User: The target is an Ig-like domain-containing protein from Enterobacteriaceae, possibly just one domain of it: KRQVGRPYLAEEGTETVSVTGLTVAPASASVKVGATTTLTFTVKPDGASDKAISVHSTDPQTATVTLNGLVATVKGVKQGSVSIVGMTSDGDFVAVATVAVSAAG

My starting antibody Fv is: VH: QVQLVQSGAEVKKPGSSVKVSCKASGGASSEDLISWVRQAPGQGLEWMGGILLIIGLANYAQKFQGRVTITADESTSTAYMELSSLRSEDTAVYYCARPVRLGYKLLMGVWGKGTTVTVSS VL: QSVLTQPPSVSAAPGQKVTISCSGSSSKSGRYVLSWYQQLPGTAPKLLIYDRSKRLSGIPDRFSGSKSGTSATLGITGLQTGDEADYYCGTRPYFRSKNGVFGGGTKLTVL

Predicted starting complex, target first:
Amino acid sequence: KRQVGRPYLAEEGTETVSVTGLTVAPASASVKVGATTTLTFTVKPDGASDKAISVHSTDPQTATVTLNGLVATVKGVKQGSVSIVGMTSDGDFVAVATVAVSAAG
Amino acid sequence: QVQLVQSGAEVKKPGSSVKVSCKASGGASSEDLISWVRQAPGQGLEWMGGILLIIGLANYAQKFQGRVTITADESTSTAYMELSSLRSEDTAVYYCARPVRLGYKLLMGVWGKGTTVTVSS
Amino acid sequence: QSVLTQPPSVSAAPGQKVTISCSGSSSKSGRYVLSWYQQLPGTAPKLLIYDRSKRLSGIPDRFSGSKSGTSATLGITGLQTGDEADYYCGTRPYFRSKNGVFGGGTKLTVL
């Protein structure tokens, strides 16, 4: 019979599922200045305990990025090319997509 | 086997800059990271910053923000660390290190041999 | 500067056991990986322990790592004079770190 004060599986006994990878689709994309496109990150495995990621643009003056869940919205700012980098909080797995920003049409 | 080869020792005057190189050989990938760690005589290890080699994306320790610049040349798999406005306190061994993946965690498992930088008048 | 605290020194005789503590662990989910490094005099640091308790291949089993709450401990049994070194605990020594990647180090003297 378990006591209330006894840890369930103990705080050190809590099982977690480690992240094993990160991917992004599409791995390359294009967008016009002023428009947006999306990139979808996938954390492996689907059952991972901590699926949090961060994202950033290698040059926000060319394209900016925001994140909602695992979906990144990339906005074209100036003609050029950037990388959009995602990184998992658990395990520091990296996925990189390239985004070409073309002139507004 | 992955190796990190660093540039040779430097003697510098206060107020100058130093640029240390670190070439990664054997098995570089798009996720390769290079970290820079220094160690002053008799002192502990001090992380300075790091860079994702393939895309040249750098991040810096707060203490060194504004004085350190870390760059990469993807075509040669080489990272560079430049420290400006040198003072005598910057006398140290400067290591580059490459995190390696062991299990599913990233650990600083491969180290260069270090580059001694001496700042004196 | 460092968010990881280690005793500045420890000592013990050959054949004995010593422990080195490291406290001030991170509460960050998924980023909490504690490692241990050995730095022999005049050499670069060498990774000993990763993921808190796992030994790198080739490291003798007299080196052990463990976790206790928010602290970690490196244990060394059967001390040899060749174990005289500085020992560092570390967290994620990677691209996204801002501060406190390494503890302050512990000098082990084998008397």
């Amino acid at each position: 019979k378990r006591q209330v004060g006894r840890p369930y599986l103990a705080e050190e006994g809590t099982e977690t599922v480690s992240v094993t990878g990160l991917t992004v689709a599409p791995a390359s994309a294009s967008v016009k200045v002023g428009a947006t496109t999306t990139l979808t990150f996938t954390v492996k495995p689907d059952g991972a305990s901590d699926k949090a990621i961060s994202v950033h643009s290698t040059d926000p003056q060319t394209a900016t990025v925001t994140l909602n869940g695992l979906v990144a919205t990339v906005k074209g700012v100036k003609q050029g090319s950037v990388s959009i980098v995602g990184m998992t909080s658990d395990g520091d797995f990296v996925a990189v997509a390239t985004v070409a920003v073309s002139a507004a049409g | 086997q992955v190796q990190l080869v660093q540039s040779g020792a430097e003697v510098k005057k206060p107020g100058s800059s130093v640029k240390v190189s670190c070439k990664a050989s054997g098995g570089a990938s798009s996720e390769d990271l290079i970290s820079w760690v220094r160690q002053a005589p008799g002192q502990g290890l001090e992380w300075m910053g790091g860079i994702l080699l393939i895309i040249g994306l750098a991040n810096y320790a707060q203490k060194f923000q504004g004085r350190v610049t870390i760059t990469a040349d993807e075509s040669t798999s080489t990272a560079y660390m430049e420290l400006s406005s040198l003072r005598s306190e910057d006398t140290a061994v400067y290591y580059c290190a490459r995190p390696v993946r062991l299990g599913y965690k990233l650990l600083m498992g491969v180290w260069g041999k270090g580059t001694t930088v001496t700042v004196s008048s | 500067q460092s968010v990881l605290t280690q005793p500045p020194s420890v000592s013990a005789a050959p054949g004995q056991k010593v422990t080195i503590s490291c406290s001030g662990s991170s509460s960050k989910s998924g980023r909490y990986v504690l490692s241990w490094y050995q730095q022999l005099p005049g050499t670069a640091p060498k990774l000993l322990i990763y993921d808190r308790s796992k030994r790198l291949s080739g490291i003798p089993d007299r080196f052990s790592g463990s976790k206790s709450g928010t602290s970690a401990t490196l244990g060394i049994t059967g001390l040899q004079t060749g174990d005289e070194a500085d020992y560092y605990c570390g967290t994620r020594p990677y691209f996204r770190s801002k501060n406190g990647v390494f503890g302050g180090g512990t000098k082990l003297t084998v008397l």

Where does it sit?

Expert: On a site combining hydrophobic strand residues, including V85, M87 and F93, with a polar, acidic stretch from S89 to D92. All structures and binding changes here come from computation, not measurement. Antibody residues carry HC or LC for heavy or light chain, unprefixed residues are the target's, and numbering is sequential along each chain. The reference is the best design so far.

User: What is the net effect of HC E31V+HC R101F on binding?

Expert: A predicted net loss. In the reference, HC R101 in CDR-H3 hydrogen-bonds to the G91 and D92 backbone and packs against F93, while HC E31 in CDR-H1 has no steady contact. Phenylalanine cannot form those bonds, but the variant's pose is too uncertain to confirm that explanation.

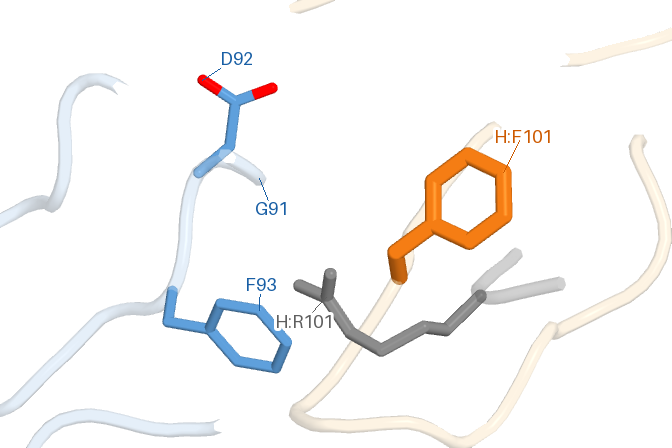
HC R101F laid onto the earlier pose near G91, D92 and F93, with the old side chain gray, the new orange and target residues blue. In every panel, a dashed line is a polar contact in that particular model; the text counts only contacts that most of the models share.

User: What is the expected effect of HC E31P+HC R101Y?

Expert: It is expected to diminish binding. Tyrosine offers a hydroxyl but lacks arginine's charge, and proline constrains the backbone. Again no reliable pose emerges, so the cause stays open.

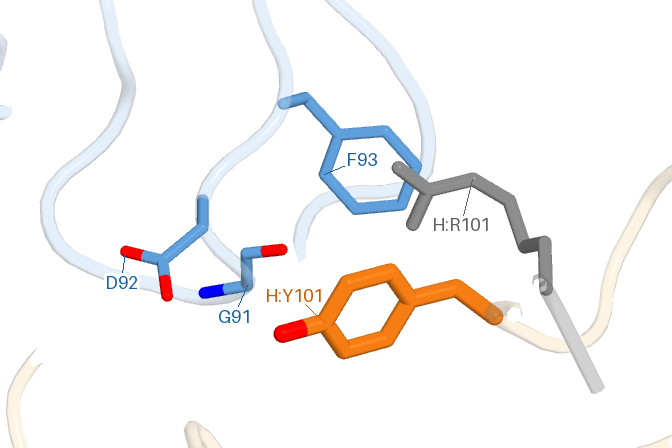
HC R101Y with G91, D92 and F93.

User: Tell me what HC L33R does to affinity.

Expert: It raises predicted affinity. The CDR-H1 leucine has no steady contact, whereas arginine lies against D92 and hydrogen-bonds to its backbone. The pose shifts and HC R101 loses its own bond there, but a long, positive donor apparently suits this acidic loop. This variant becomes the reference.

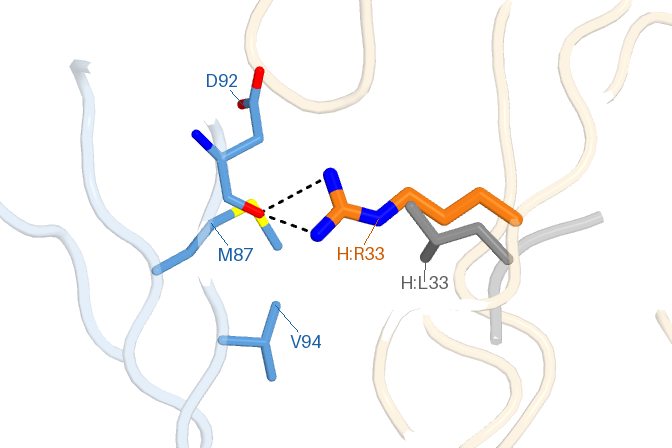
HC L33R with M87, D92 and V94.

User: Can I order HC Y104H+LC F95G without losing binding?

Expert: Yes, predicted binding holds about steady. In CDR-H3, histidine keeps tyrosine's packing on S18 and T20 but misses F93. In CDR-L3, glycine gives up M87 and only grazes D92, while HC R33 stops packing on D92. The contacts don't explain why these losses are tolerated. The reference stays.

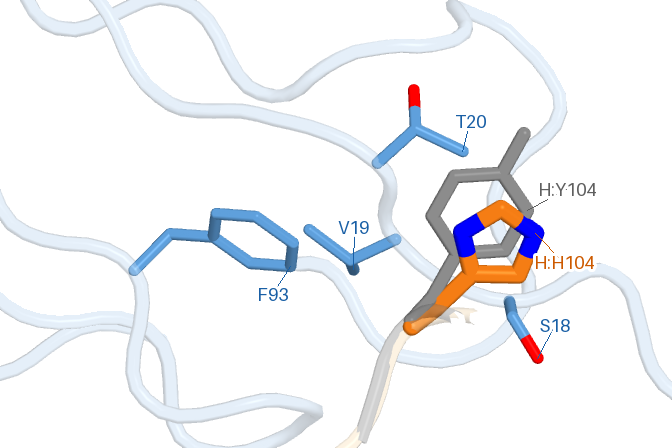
HC Y104H with S18, V19, T20 and F93.

User: What is the net effect of HC R33Y+LC Y94F?

Expert: A large predicted loss. LC F94 in CDR-L3 rests on M87 and D92, where tyrosine only brushed D92. However, HC Y33 loses arginine's hold on D92, HC R101 its G91 bond, and HC L57 in CDR-H2 its H56 contact. The new packing seems a poor trade for those bonds.

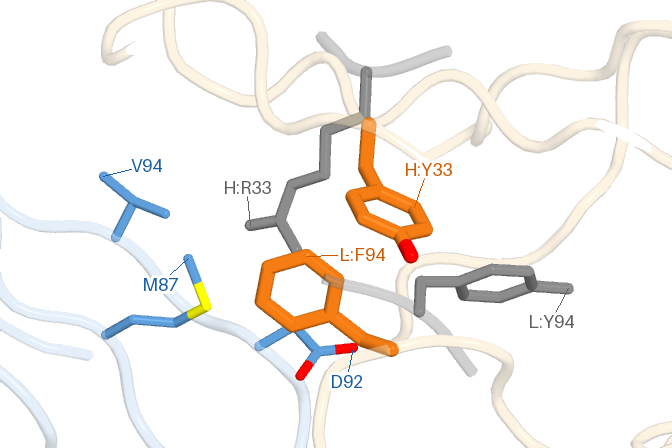
LC Y94F and HC R33Y with M87, D92 and V94.

User: How is HC E31M+HC R101F expected to affect binding?

Expert: It is expected to weaken it. HC M31 loses glutamate's faint contacts, and HC F101 keeps F93 but cannot bond to G91. As the pose shifts, HC Y104 leaves F93 and the salt bridge from HC K105 to D90 breaks. A new LC F95 backbone bond to D92 evidently doesn't compensate.

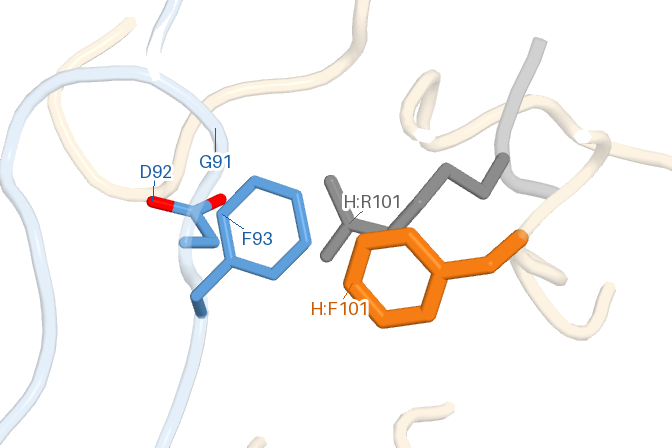
HC R101F with G91, D92 and F93.

User: Tell me what HC K105Y+LC F95L does to affinity.

Expert: It raises it in the model. HC 105 gives up its S18 hydrogen bond and D90 salt bridge, LC 95 leaves M87, and neither new residue makes steady contact. The pose shifts, bringing HC I54 in CDR-H2 onto V85 and V96, and HC E31 onto V94, though HC R33, HC L52 and HC L57 lose packing. The benefit may come from this reseating. Both substitutions carry forward.

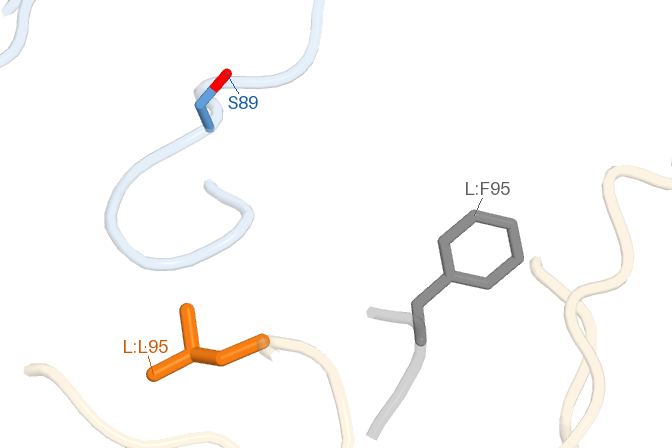
LC F95L near S89, with the old binder laid onto the new pose.

User: Is HC R101H+LC R52N safe to order?

Expert: No, predicted binding drops. HC R101, by now bonded to both G91 and D92 again and touching F93, becomes a shorter histidine that holds none of them. LC 52 in CDR-L2 makes no steady contact either way. CDR-L3 gains bonds to D92 and S89, apparently too little to make up for it.

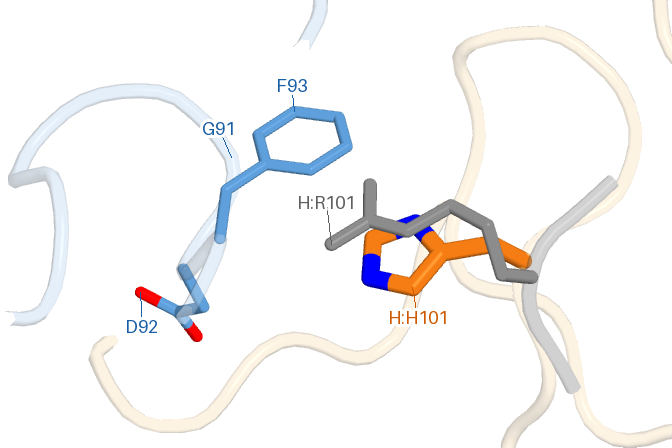
HC R101H near G91, D92 and F93, with the old binder laid onto the new pose.

User: What is the net effect of HC I55Q+LC K28E?

Expert: A net loss is predicted. In CDR-H2, glutamine trades isoleucine's H56 contact for V96 and keeps V85, while HC I54 loses both valines. A polar amide may suit this greasy patch poorly. The CDR-L1 charge reversal could also hurt, since lysine skims the acidic E11 and E12 and glutamate does not.

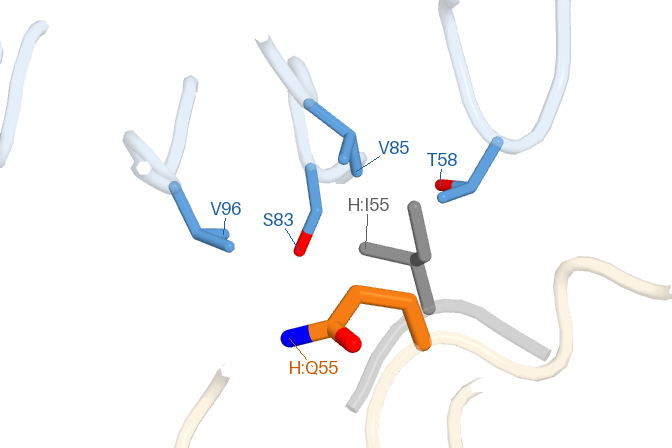
HC I55Q near T58, S83, V85 and V96, with the old binder laid onto the new pose.

User: What should I expect from HC G103S+LC R92K?

Expert: It is expected to have essentially no effect. Serine in CDR-H3 loses glycine's slight touch on F93, and lysine in CDR-L3 loses arginine's salt bridge to D92. HC S30 gains packing on V96, so either the changes offset or that bridge matters little. Neither substitution is kept.

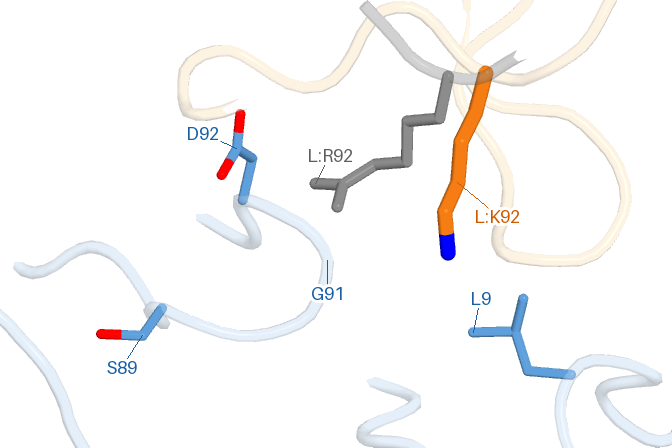
LC R92K with L9, S89, G91 and D92.

User: Tell me what HC S30D+HC D32L does to affinity.

Expert: It raises computed affinity. In CDR-H1, HC D30 settles against V96, where serine merely grazed V94 and V96. HC 32 has no steady contact before or after, and HC L106 stops packing on D92. Closer contact with V96 may help, though aspartate is an unusual partner for valine. The pair joins the reference.

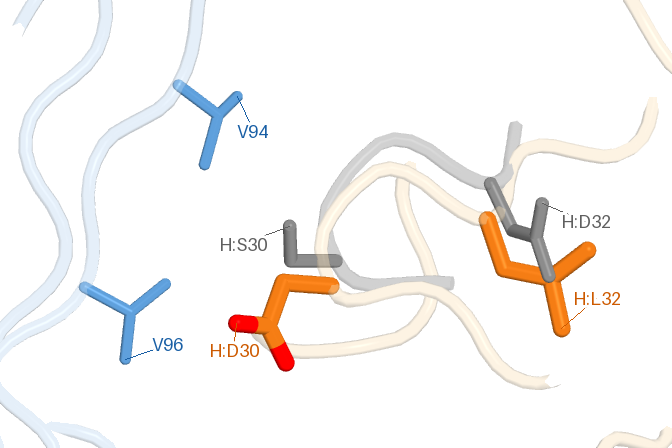
HC S30D and HC D32L with V94 and V96.

User: Can I order HC L106F+LC Y94D without losing binding?

Expert: No, predicted binding falls sharply. Both positions, in CDR-H3 and CDR-L3, only brush D92 before and after. However, the pose moves, and despite some new packing, HC R101 loses both backbone bonds and HC Y104 loses a hydrogen bond to D90. Adding negative charge beside D92, or bulk, could be responsible.

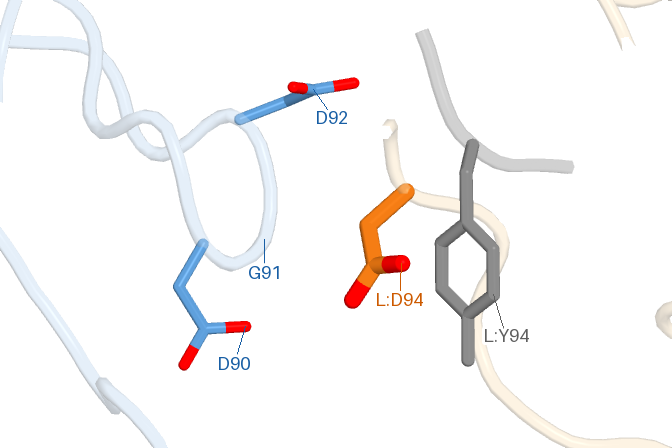
LC Y94D with D90, G91 and D92.

User: What is the net effect of HC I54F+LC R31S?

Expert: A large loss in predicted binding. HC I54 nestles against V85 and V96, but phenylalanine holds neither, perhaps because its ring fits badly. HC D30 and HC E31 lose their valine contacts too, and HC Y104 its D90 bond. LC 31 in CDR-L1 has no steady contact in either form.

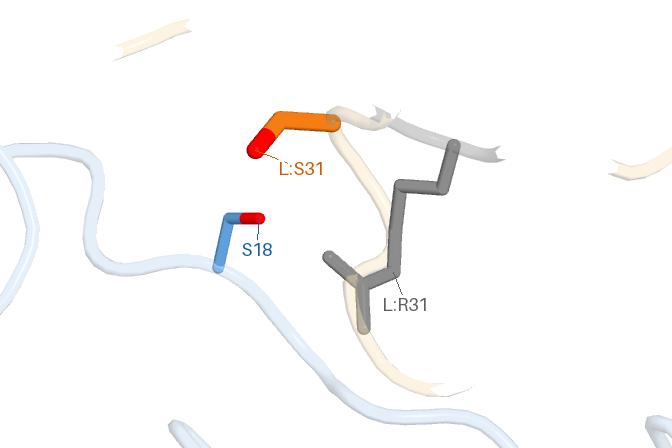
LC R31S near S18, with the old binder laid onto the new pose.

User: What is the expected effect of HC R101Q+LC S27D?

Expert: It is expected to diminish binding greatly. Glutamine, shorter and neutral, makes neither of arginine's backbone bonds and hardly reaches F93. HC Y104 also loses S18, D90 and G91, which likely outweighs new packing elsewhere. LC 27 in CDR-L1 has no steady contact before or after.

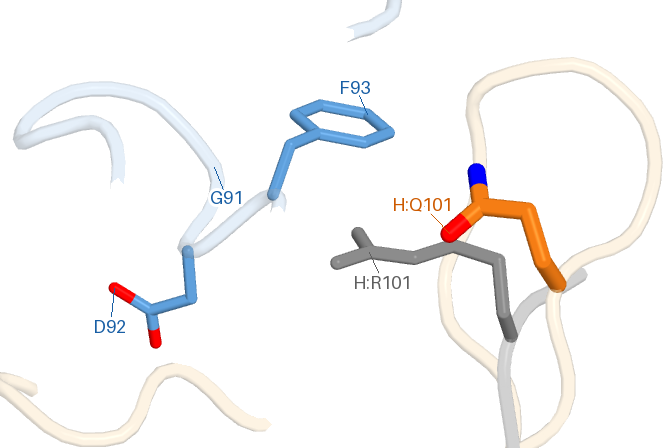
HC R101Q with G91, D92 and F93.

User: Tell me what HC R101Y alone does to affinity.

Expert: It lowers predicted affinity. Tyrosine keeps the G91 bond and F93 packing but not the D92 bond, and HC Y104 again loses those three contacts. With this position isolated, arginine's combination of reach, charge and multiple donors looks hard to replace.

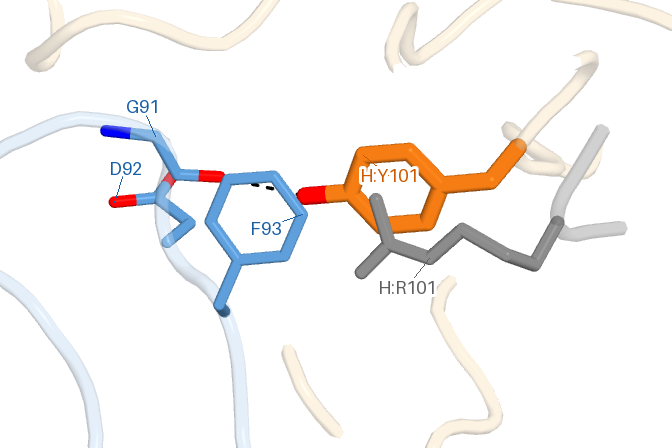
HC R101Y with G91, D92 and F93.

User: Can I safely order HC I54V+LC L95I?

Expert: No, the model predicts a steep drop. Valine, one carbon shorter, keeps V85 but misses V96. LC L95, which rests on M87 in the current reference, becomes an isoleucine that only skims D92. The pose holds, suggesting that exact hydrophobic shape matters at one or both positions.

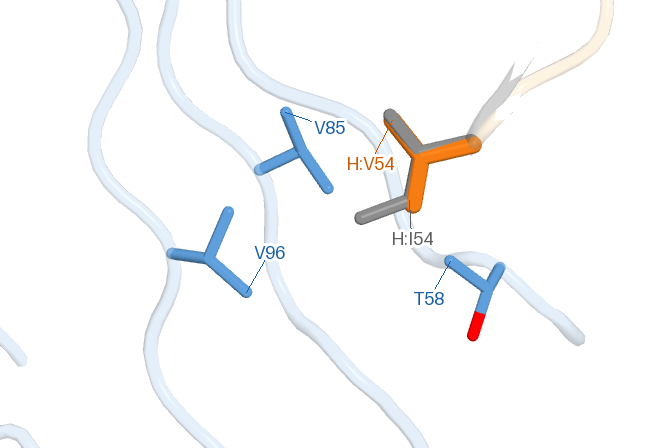
HC I54V with T58, V85 and V96.

User: What is the net effect of LC P93V+LC R96K?

Expert: A predicted net gain. In CDR-L3, lysine hydrogen-bonds to S89, where arginine only packs. LC 93 makes no steady contact either way, though removing proline may relax the loop. HC Y104 shifts onto T20, giving up S18, D90 and G91. The new bond plausibly helps, but the substitutions' shares are unknown. Both are kept.

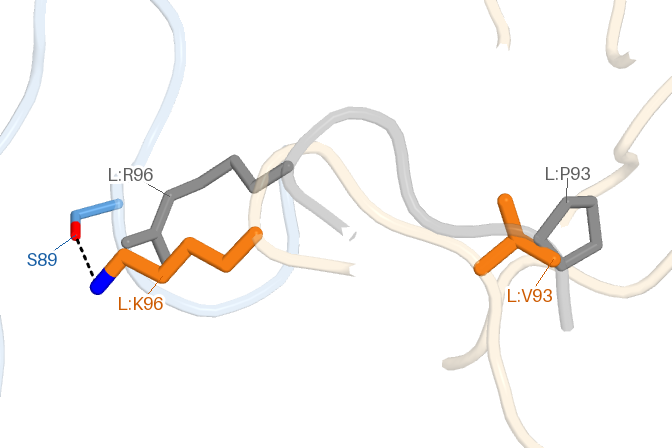
LC R96K and LC P93V with S89.

User: Which design is best overall?

Expert: That last variant, predicted to bind far better than the start, with a confidently modelled interface. It carries HC S30D+HC D32L+HC L33R+HC K105Y+LC P93V+LC F95L+LC R96K.

Its sequence is: VH: QVQLVQSGAEVKKPGSSVKVSCKASGGASDELRISWVRQAPGQGLEWMGGILLIIGLANYAQKFQGRVTITADESTSTAYMELSSLRSEDTAVYYCARPVRLGYYLLMGVWGKGTTVTVSS VL: QSVLTQPPSVSAAPGQKVTISCSGSSSKSGRYVLSWYQQLPGTAPKLLIYDRSKRLSGIPDRFSGSKSGTSATLGITGLQTGDEADYYCGTRVYLKSKNGVFGGGTKLTVL

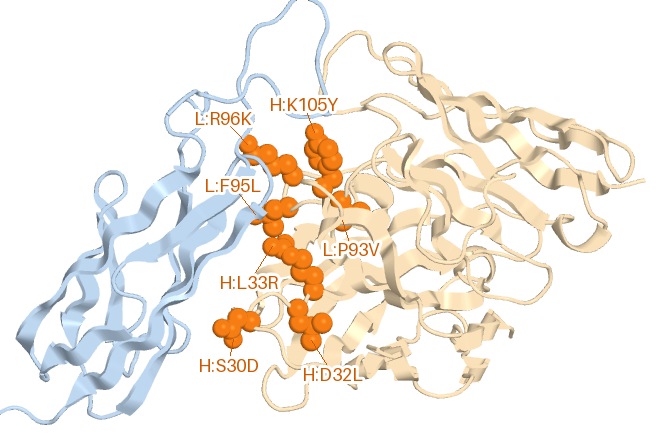
The whole final complex, target pale blue and binder pale orange, with side chains that differ from the start as orange spheres.

User: So what does this target want from a binder?

Expert: The predictions favor long, positive hydrogen-bond donors at the G91 and D92 backbone, supplied by HC R33 and HC R101, with LC K96 bonding to nearby S89. They also favor well-fitted aliphatic side chains on the strands: HC I54 on V85 and V96, HC I55 on H56 and V85, and LC L95 on M87. HC D30 and HC E31 add packing on V96 and V94.

Aromatics line the remaining surface, with HC Y104 on P7, T20 and F93, HC Y105 on Y8 and L9, and LC Y32 on L9 and E11, though their individual value is not established. Salt bridges to D90 and D92 appear dispensable.

The clearest thing to avoid is replacing HC R101. Judging from paired substitutions, the predictions also disfavor tyrosine at HC 33, a larger or smaller residue at HC 54, a polar one at HC 55, and added negative charge beside the target's acidic loops.